# Editing a nanobody against an EthD domain-containing protein

The target is an EthD domain-containing protein from an Acidobacteriota bacterium, possibly a single domain of it.

Target sequence: MCYNHEKNNGGNIMYVIRNVFKCKPGKAKAAIDKFKAAHALMSDMNLGERILVDEVASFWTVVVEVTVDDLAAFGQAMQDRGSREDVQSAMSGYMDLVDSGYREVFRVA

Starting nanobody: QVQLQESGGGLVQPGGSLRLSCAASGSNLSLYRVGWYRQPPGKQREWVATIGVLGETLYADSVKGRFAISRDNAKNTVYLQMNDLKPEDTAVYYCNAERGTDESWGQGTQVTVSS

Predicted structure:
């Protein structure tokens, strides 16, 4: 009899992770292009992320958002993704496009 | 795709005023965030002012209180009123329209502020 402790969150608990990027004026599209390029390289590690951009919000805000049921597994997947040299190359220079950023994690009510 | 045409540039003395226009065709500019950028001689293009879909505005510190961006959706046009012009404002001025990943630039209009 095996218990999977990674699934002991009841299976119904979902988390929304929002990586918010406040881009420099006019630099949101360039940032999105880099995020999309990195995403395209990772079809075998696809986390189901979606990229949002301000329609009516703070100007030049880009959000990379994902919904997961296991925060620890997500953390490991992001670490593995970030260690790939091709992903690092695709993301090169993105910090010059961004003034600030933060991460938020919400539980789905 | 939206196509943009700037106009209203020219030669003006320090302290003077100009109004730039960015007229759009091919799409409804009211759906777009519209901005003005400028490229001074020998320098990189820099942001000046932006007007959002709901009319919200934002300005670079170097132009606050002197420049005013506005939109006239009925004319499919955005304006930049430039007052108290300084030699440092000399540049080619470009308008830019953005919506999501859609982006268009005009060809630019020259503004020269000189004694």
């Amino acid at each position: 009899m095996c218990y999977n402790h990674e699934k002991n969150n009841g299976g119904n608990i979902m988390y929304v992770i929002r990586n918010v990027f406040k881009c420099k004026p006019g630099k949101a599209k360039a940032a999105i292009d880099k995020f999309k390029a990195a995403h395209a390289l990772m079809s075998d590690m696809n986390l189901g992320e979606r990229i949002l951009v301000d329609e009516v919000a703070s100007f030049w805000t880009v959000v990379v958002e994902v919904t997961v049921d296991d925060l620890a597994a997500f953390g490991q997947a992001m670490q593995d993704r970030g260690s790939r040299e091709d992903v690092q190359s695709a993301m090169s220079g993105y910090m010059d496009l961004v003034d600030s950023g933060y991460r938020e994690v919400f539980r789905v009510a | 795709q939206v196509q943009l045409q700037e106009s209203g540039g020219g030669l003006v003395q320090p302290g003077g005023s100009l109004r730039l226009s960015c007229a759009a065709s091919g799409s409804n500019l009211s759906l777009y965030r519209v901005g003005w950028y400028r490229q001074p001689p020998g320098k990189q293009r820099e942001w000046v002012a932006t007007i959002g879909v709901l009319g919200e505005t934002l300005y670079a510190d170097s132009v606050k209180g002197r420049f005013a961006i506005s939109r006239d959706n009925a004319k499919n046009t955005v304006y930049l009123q430039m007052n108290d012009l300084k030699p440092e404002d000399t540049a080619v001025y470009y308008c830019n329209a953005e919506r999501g990943t859609d982006e268009s630039w005009g060809q630019g209009t020259q503004v020269t502020v000189s004694s």

The site combines a helical face (Ala28, Lys29, Ile32, Asp33, Lys36), the adjacent loop residues Pro25 and Gly26, and a stretch from strand residue Val53 through a loop bearing acidic Asp54 and Glu55 and nonpolar Val56, Ala57, Phe59 and Trp60.

All structures and binding effects described here come from computation, not experiment. Residues are numbered sequentially along each chain, not by an antibody scheme. Each round edits the binder and is compared with the reference, the best design so far.

## Round 1: isoleucine 51 to tryptophan, glutamate 98 to asparagine

Binder Ile51 in CDR2 grazes target Phe59, and Glu98 in CDR3 hydrogen-bonds to target Trp60. If both edits are introduced, the predicted verdict is severe impairment. No reliable pose emerges, so neither edit can be singled out, and both are dropped.

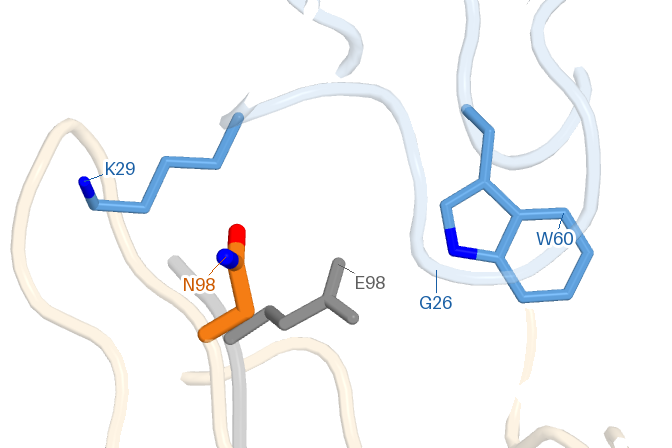
Glutamate 98 to asparagine, overlaid on the reference pose near target Gly26, Lys29 and Trp60, with the old side chain gray, the new one orange and target residues blue. Only one of the repeated predictions is pictured each time, with dashes for its possible hydrogen bonds; the description keeps to bonds found in a majority of the models.

## Round 2: threonine 50 to tryptophan, threonine 57 to leucine

In CDR2, binder Thr50 rests against target Phe59 and Trp60, while Thr57 only brushes Phe59. When these edits are applied, binding is expected to weaken sharply. The variant has no dependable placement and is discarded. Tryptophan may crowd the target's aromatic pair, although the leucine could also contribute.

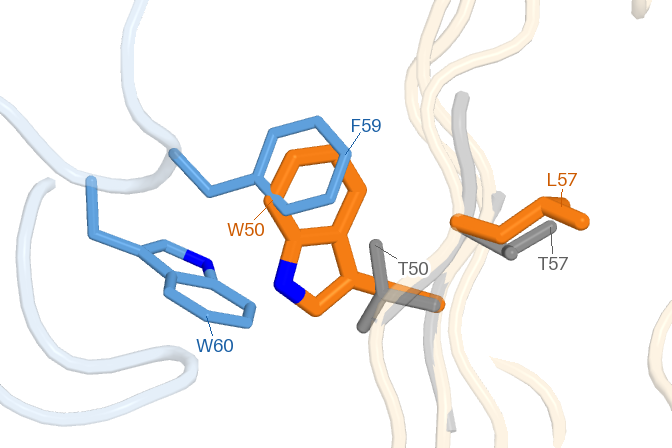
Threonine 50 to tryptophan and threonine 57 to leucine, overlaid on the reference pose beside target Phe59 and Trp60.

## Round 3: glycine 52 to histidine, glycine 100 to lysine

Binder Gly52 in CDR2 lies at the edge of target Phe59, and Gly100 in CDR3 grazes target Val53. Following these edits, predicted binding is greatly reduced. The pose is uncertain, and the reference stands. Either glycine may provide clearance or a backbone shape that larger residues cannot.

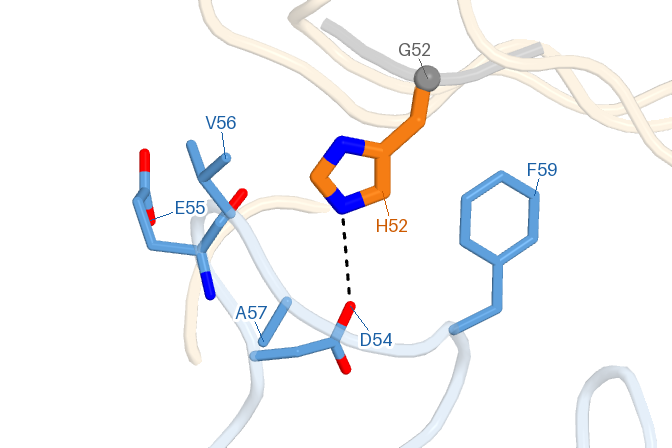
Glycine 52 to histidine, with target residues Asp54 to Ala57 and Phe59.

## Round 4: valine 53 to isoleucine

Binder Val53 in CDR2 makes marginal contact with target Glu55. Changing it to isoleucine has an essentially neutral influence on predicted binding. The longer side chain packs against target Val56, apparently for little gain, and the reference keeps valine.

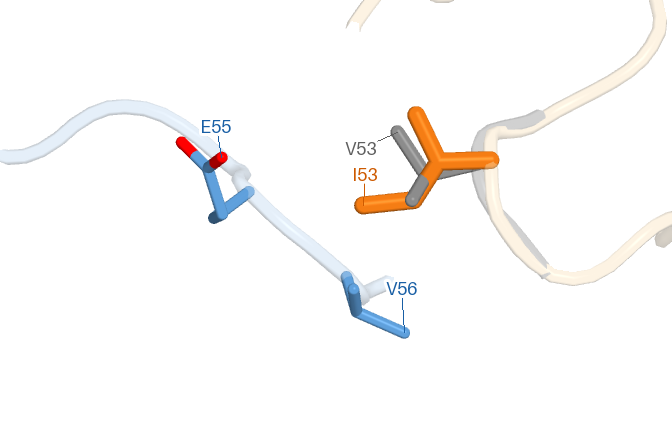
Valine 53 to isoleucine, beside target Glu55 and Val56.

## Round 5: glutamate 98 to arginine, arginine 99 to proline

Binder Glu98 hydrogen-bonds to target Trp60, and its CDR3 neighbor Arg99 forms a salt bridge with target Glu55. In the model, this variant seems to bind far less strongly than the reference. It lacks a credible pose and is dropped. Proline cannot form the salt bridge and restricts the backbone, but the charge reversal beside it may also matter.

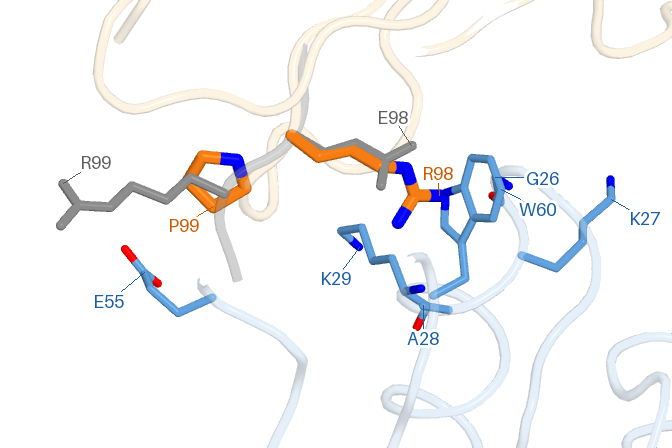
Glutamate 98 to arginine and arginine 99 to proline, overlaid on the reference pose near target Gly26, Lys29, Glu55 and Trp60.

## Round 6: isoleucine 51 to threonine, glycine 52 to tyrosine, glutamate 103 to arginine

Binder Ile51 and Gly52 both skim target Phe59, and Glu103 in CDR3 lies against target Lys29. If all three edits are made, the computed verdict is major impairment. The complex is not reliably placed, and none is retained. A ring replacing glycine and a positive charge facing lysine are both plausible causes.

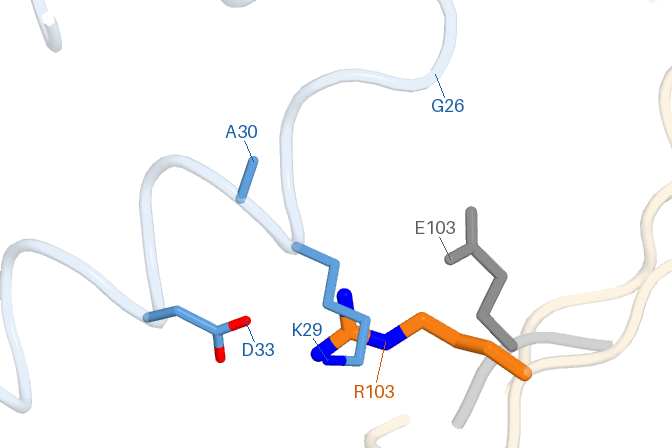
Glutamate 103 to arginine, overlaid on the reference pose near target Gly26, Lys29, Ala30 and Asp33.

## Round 7: glutamate 98 to tyrosine

The contact made by binder Glu98 is its hydrogen bond to target Trp60. When tyrosine replaces it, predicted binding strengthens, and the variant becomes the reference.

Tyr98 packs against target Asp54 and Trp60 and hydrogen-bonds to Asp54 and the Trp60 backbone. Binder Arg33 leaves Trp60 but gains packing, a salt bridge and a backbone hydrogen bond with target Glu55. A neutral ring with a polar tip probably suits this partly acidic, partly aromatic surface better than a carboxylate does.

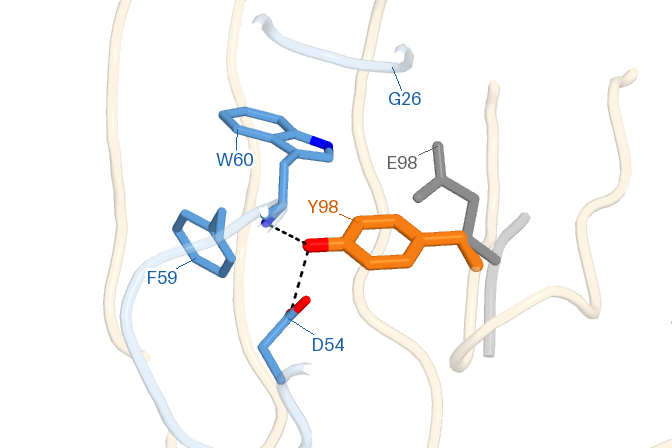
Glutamate 98 to tyrosine, with target Gly26, Asp54, Phe59 and Trp60.

## Round 8: arginine 33 to aspartate

Binder Arg33 in CDR1 forms salt bridges and backbone hydrogen bonds with target Asp54 and Glu55, and packs against Glu55 and Phe59. Following the change to aspartate, modelled binding falls steeply. No trustworthy pose remains, and arginine stays. The likely reason is that a negative charge now faces two acidic residues.

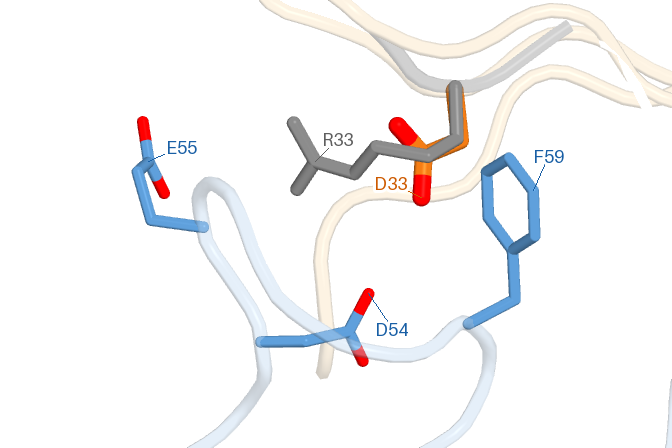
Arginine 33 to aspartate, beside target Asp54, Glu55 and Phe59.

## Round 9: arginine 99 to asparagine

Binder Arg99 pairs its charge with target Glu55. Asparagine at this position strongly disfavors predicted binding and is not kept.

Asn99 merely grazes target Val53. Binder Tyr98 gains contact with target Ala28 but loses its hold on Asp54, and binder Arg33 stops packing against Glu55. The salt bridge therefore seems to support neighboring contacts too.

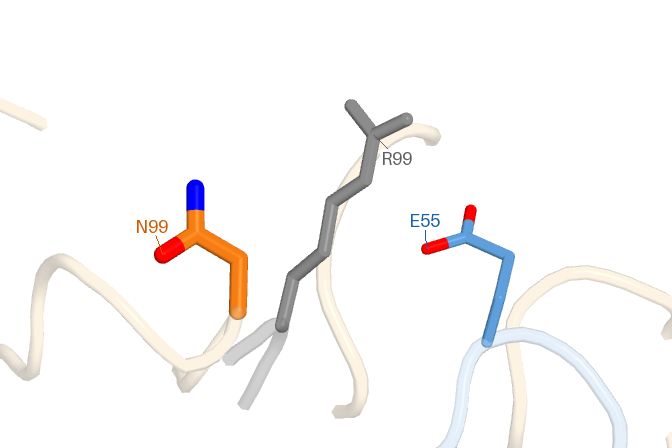
Arginine 99 to asparagine, beside target Glu55.

## Round 10: threonine 50 to isoleucine, glycine 100 to asparagine, glutamate 103 to threonine

Binder Thr50 packs against target Phe59 and Trp60. Binder Gly100 lightly touches target Val53, as Glu103 now does target Gly26 and Lys29. The triple variant appears, by prediction, to bind much less strongly than the reference. It is set aside, and without a settled pose the contacts cannot explain the loss.

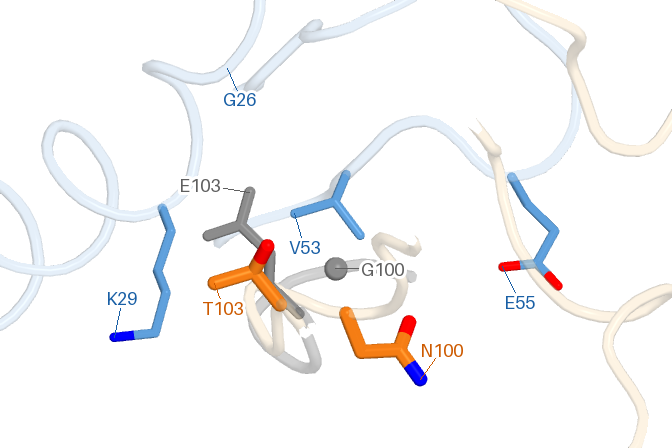
Glycine 100 to asparagine and glutamate 103 to threonine, overlaid on the reference pose near target Gly26, Lys29, Val53 and Glu55.

## Round 11: tyrosine 98 to phenylalanine

Binder Tyr98 packs against and hydrogen-bonds to target Asp54 and Trp60. If phenylalanine is introduced, the predicted verdict is severe impairment. The pose becomes unreliable, and tyrosine stays. Only the hydroxyl is removed, which suggests that this reference depends on the ring's polar tip.

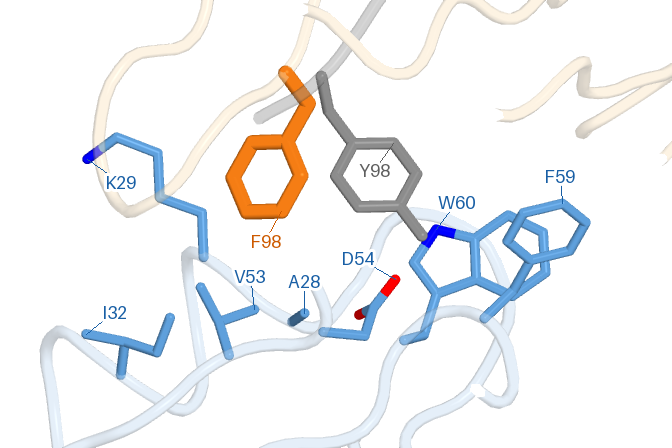
Tyrosine 98 to phenylalanine, with target residues including Lys29, Asp54, Phe59 and Trp60.

## Round 12: arginine 99 to glutamate

In the reference, binder Arg99 still bridges to target Glu55. When glutamate takes its place, binding is expected to weaken greatly. No convincing pose is found, and the edit is dropped. Like proline and asparagine, glutamate lacks the positive charge, and it probably adds repulsion.

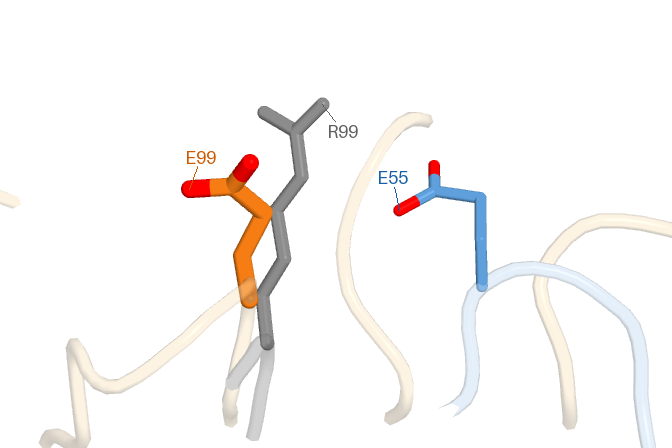
Arginine 99 to glutamate, beside target Glu55.

## Round 13: leucine 31 to arginine, arginine 33 to glutamine, valine 53 to isoleucine

Binder Leu31 in CDR1 grazes target Glu55, Arg33 engages target Asp54, Glu55 and Phe59, and binder Val53 now rests on target Val56. Following these edits, predicted binding is enhanced, and all three enter the reference.

Arg31 forms a salt bridge with target Glu55, Gln33 hydrogen-bonds to target Asp54 and packs against Phe59, and Ile53 lies against target Glu55 and Val56. Arg31 may take over the charge pairing, allowing a neutral residue at position 33, but no edit can be credited alone. Binder Tyr98 shifts to target Ala28 and Lys29 and gives up its hydrogen bonds, so those bonds are not required in every context.

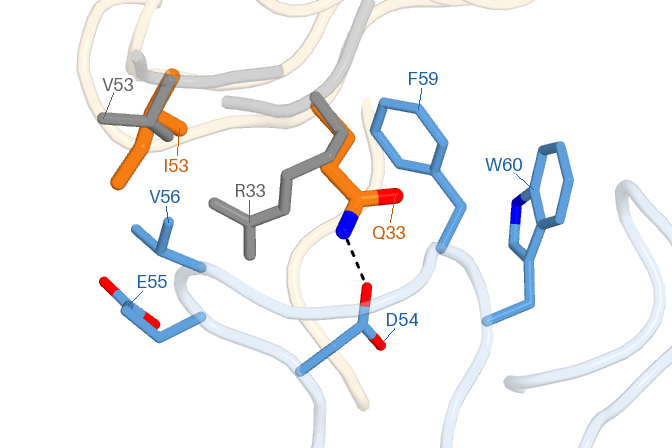
Arginine 33 to glutamine and valine 53 to isoleucine, with target Asp54, Glu55, Val56, Phe59 and Trp60.

## Round 14: leucine 54 to aspartate, glutamate 56 to arginine

In CDR2, binder Leu54 packs against target Val56, and Glu56 against target Phe59. Together these edits favor predicted binding, and the variant becomes the reference.

Both new residues keep that packing, and Arg56 adds a hydrogen bond to the backbone of target Ala57. Binder Gln33 loses its bond to target Asp54, and binder Thr101 leaves target Ile32. Arginine's ability to lie along a ring while reaching a backbone carbonyl may explain the gain, though its effect is not separated from the aspartate's.

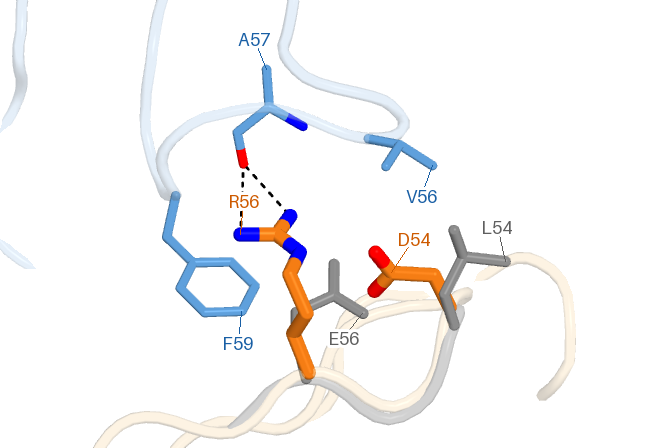
Leucine 54 to aspartate and glutamate 56 to arginine, with target Val56, Ala57 and Phe59.

## Round 15: threonine 50 to lysine, tyrosine 98 to tryptophan

Binder Thr50 sits against target Phe59 and Trp60, and Tyr98 against target Ala28 and Lys29. This variant seems to bind far less strongly than the reference in the model, and is not kept.

Lys50 retains both aromatic contacts and Trp98 packs against target Lys29 and Ile32, but the pose shifts. Binder framework residue Tyr37 loses its packing on target Pro25 and its hydrogen bond to the Gly26 backbone, and binder Arg99 loses its salt bridge. Either larger side chain could be displacing the nanobody.

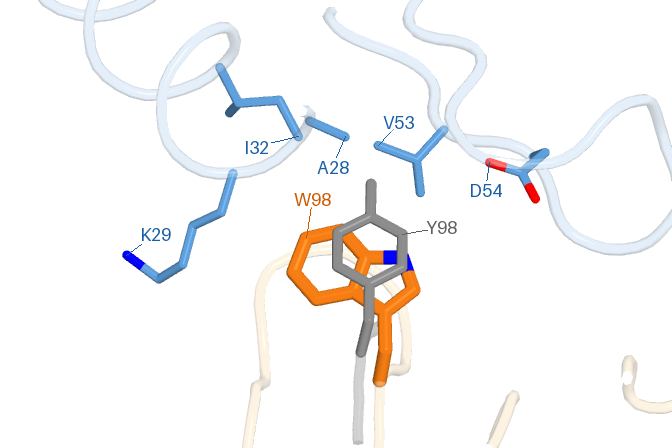
Tyrosine 98 to tryptophan, with target Ala28, Lys29, Ile32, Val53 and Asp54.

## Round 16: isoleucine 53 to threonine, arginine 56 to phenylalanine, threonine 57 to glutamate

Binder Ile53 packs against target Glu55 and Val56. Binder Arg56 bonds to the target Ala57 backbone and lies on Phe59, which binder Thr57 grazes. If these edits are introduced, the predicted verdict is impairment, and the reference stands.

Thr53 only brushes its former partners, Phe56 keeps the Phe59 contact without the hydrogen bond, and Glu57 makes no stable contact. The lost packing and bond may both contribute.

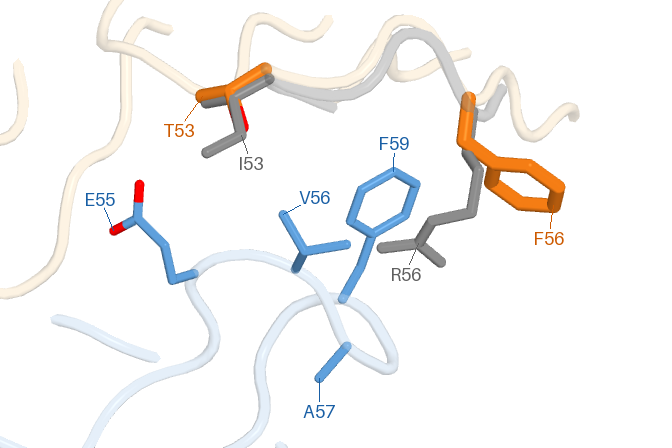
Isoleucine 53 to threonine and arginine 56 to phenylalanine, with target Glu55, Val56, Ala57 and Phe59.

## The resulting design

The best design is the round 14 variant, which carries Arg31, Gln33, Ile53, Asp54, Arg56 and Tyr98. Its predicted binding is far better than that of the starting nanobody, and its interface is modelled with confidence.

Final sequence: QVQLQESGGGLVQPGGSLRLSCAASGSNLSRYQVGWYRQPPGKQREWVATIGIDGRTLYADSVKGRFAISRDNAKNTVYLQMNDLKPEDTAVYYCNAYRGTDESWGQGTQVTVSS

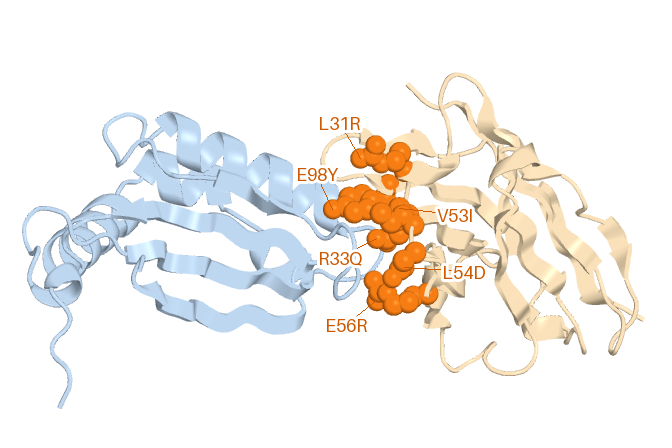
The whole final complex, with the target pale blue, the binder pale orange and side chains that differ from the start as orange spheres.

## What the target wants from a binder

The predictions favor positive charge facing target Glu55, supplied by binder Arg99 and Arg31. Binder position 33 accepts arginine, or glutamine in a design carrying Arg31. At position 98 they favor tyrosine, which finally packs against target Ala28 and Lys29, while binder Thr101 and Glu103 meet target Lys36 and Lys29.

Target Phe59 and Trp60 are covered by binder Thr50 and Leu58, with Gln33 and Arg56 on Phe59 and Trp47 on Trp60. Binder Trp47 and Tyr37, both in the framework and never edited, hold the target's Pro25–Gly26 loop. Around target Val56 and Ala57, the favored combination is binder Ile53 and Asp54 for packing and Arg56 for a backbone hydrogen bond.

The predictions argue against acidic residues at binder positions 33 and 99, removing Arg99, and phenylalanine at 98. Larger side chains at binder Thr50, Gly52 and Gly100 also warrant caution, although these appear only alongside other edits.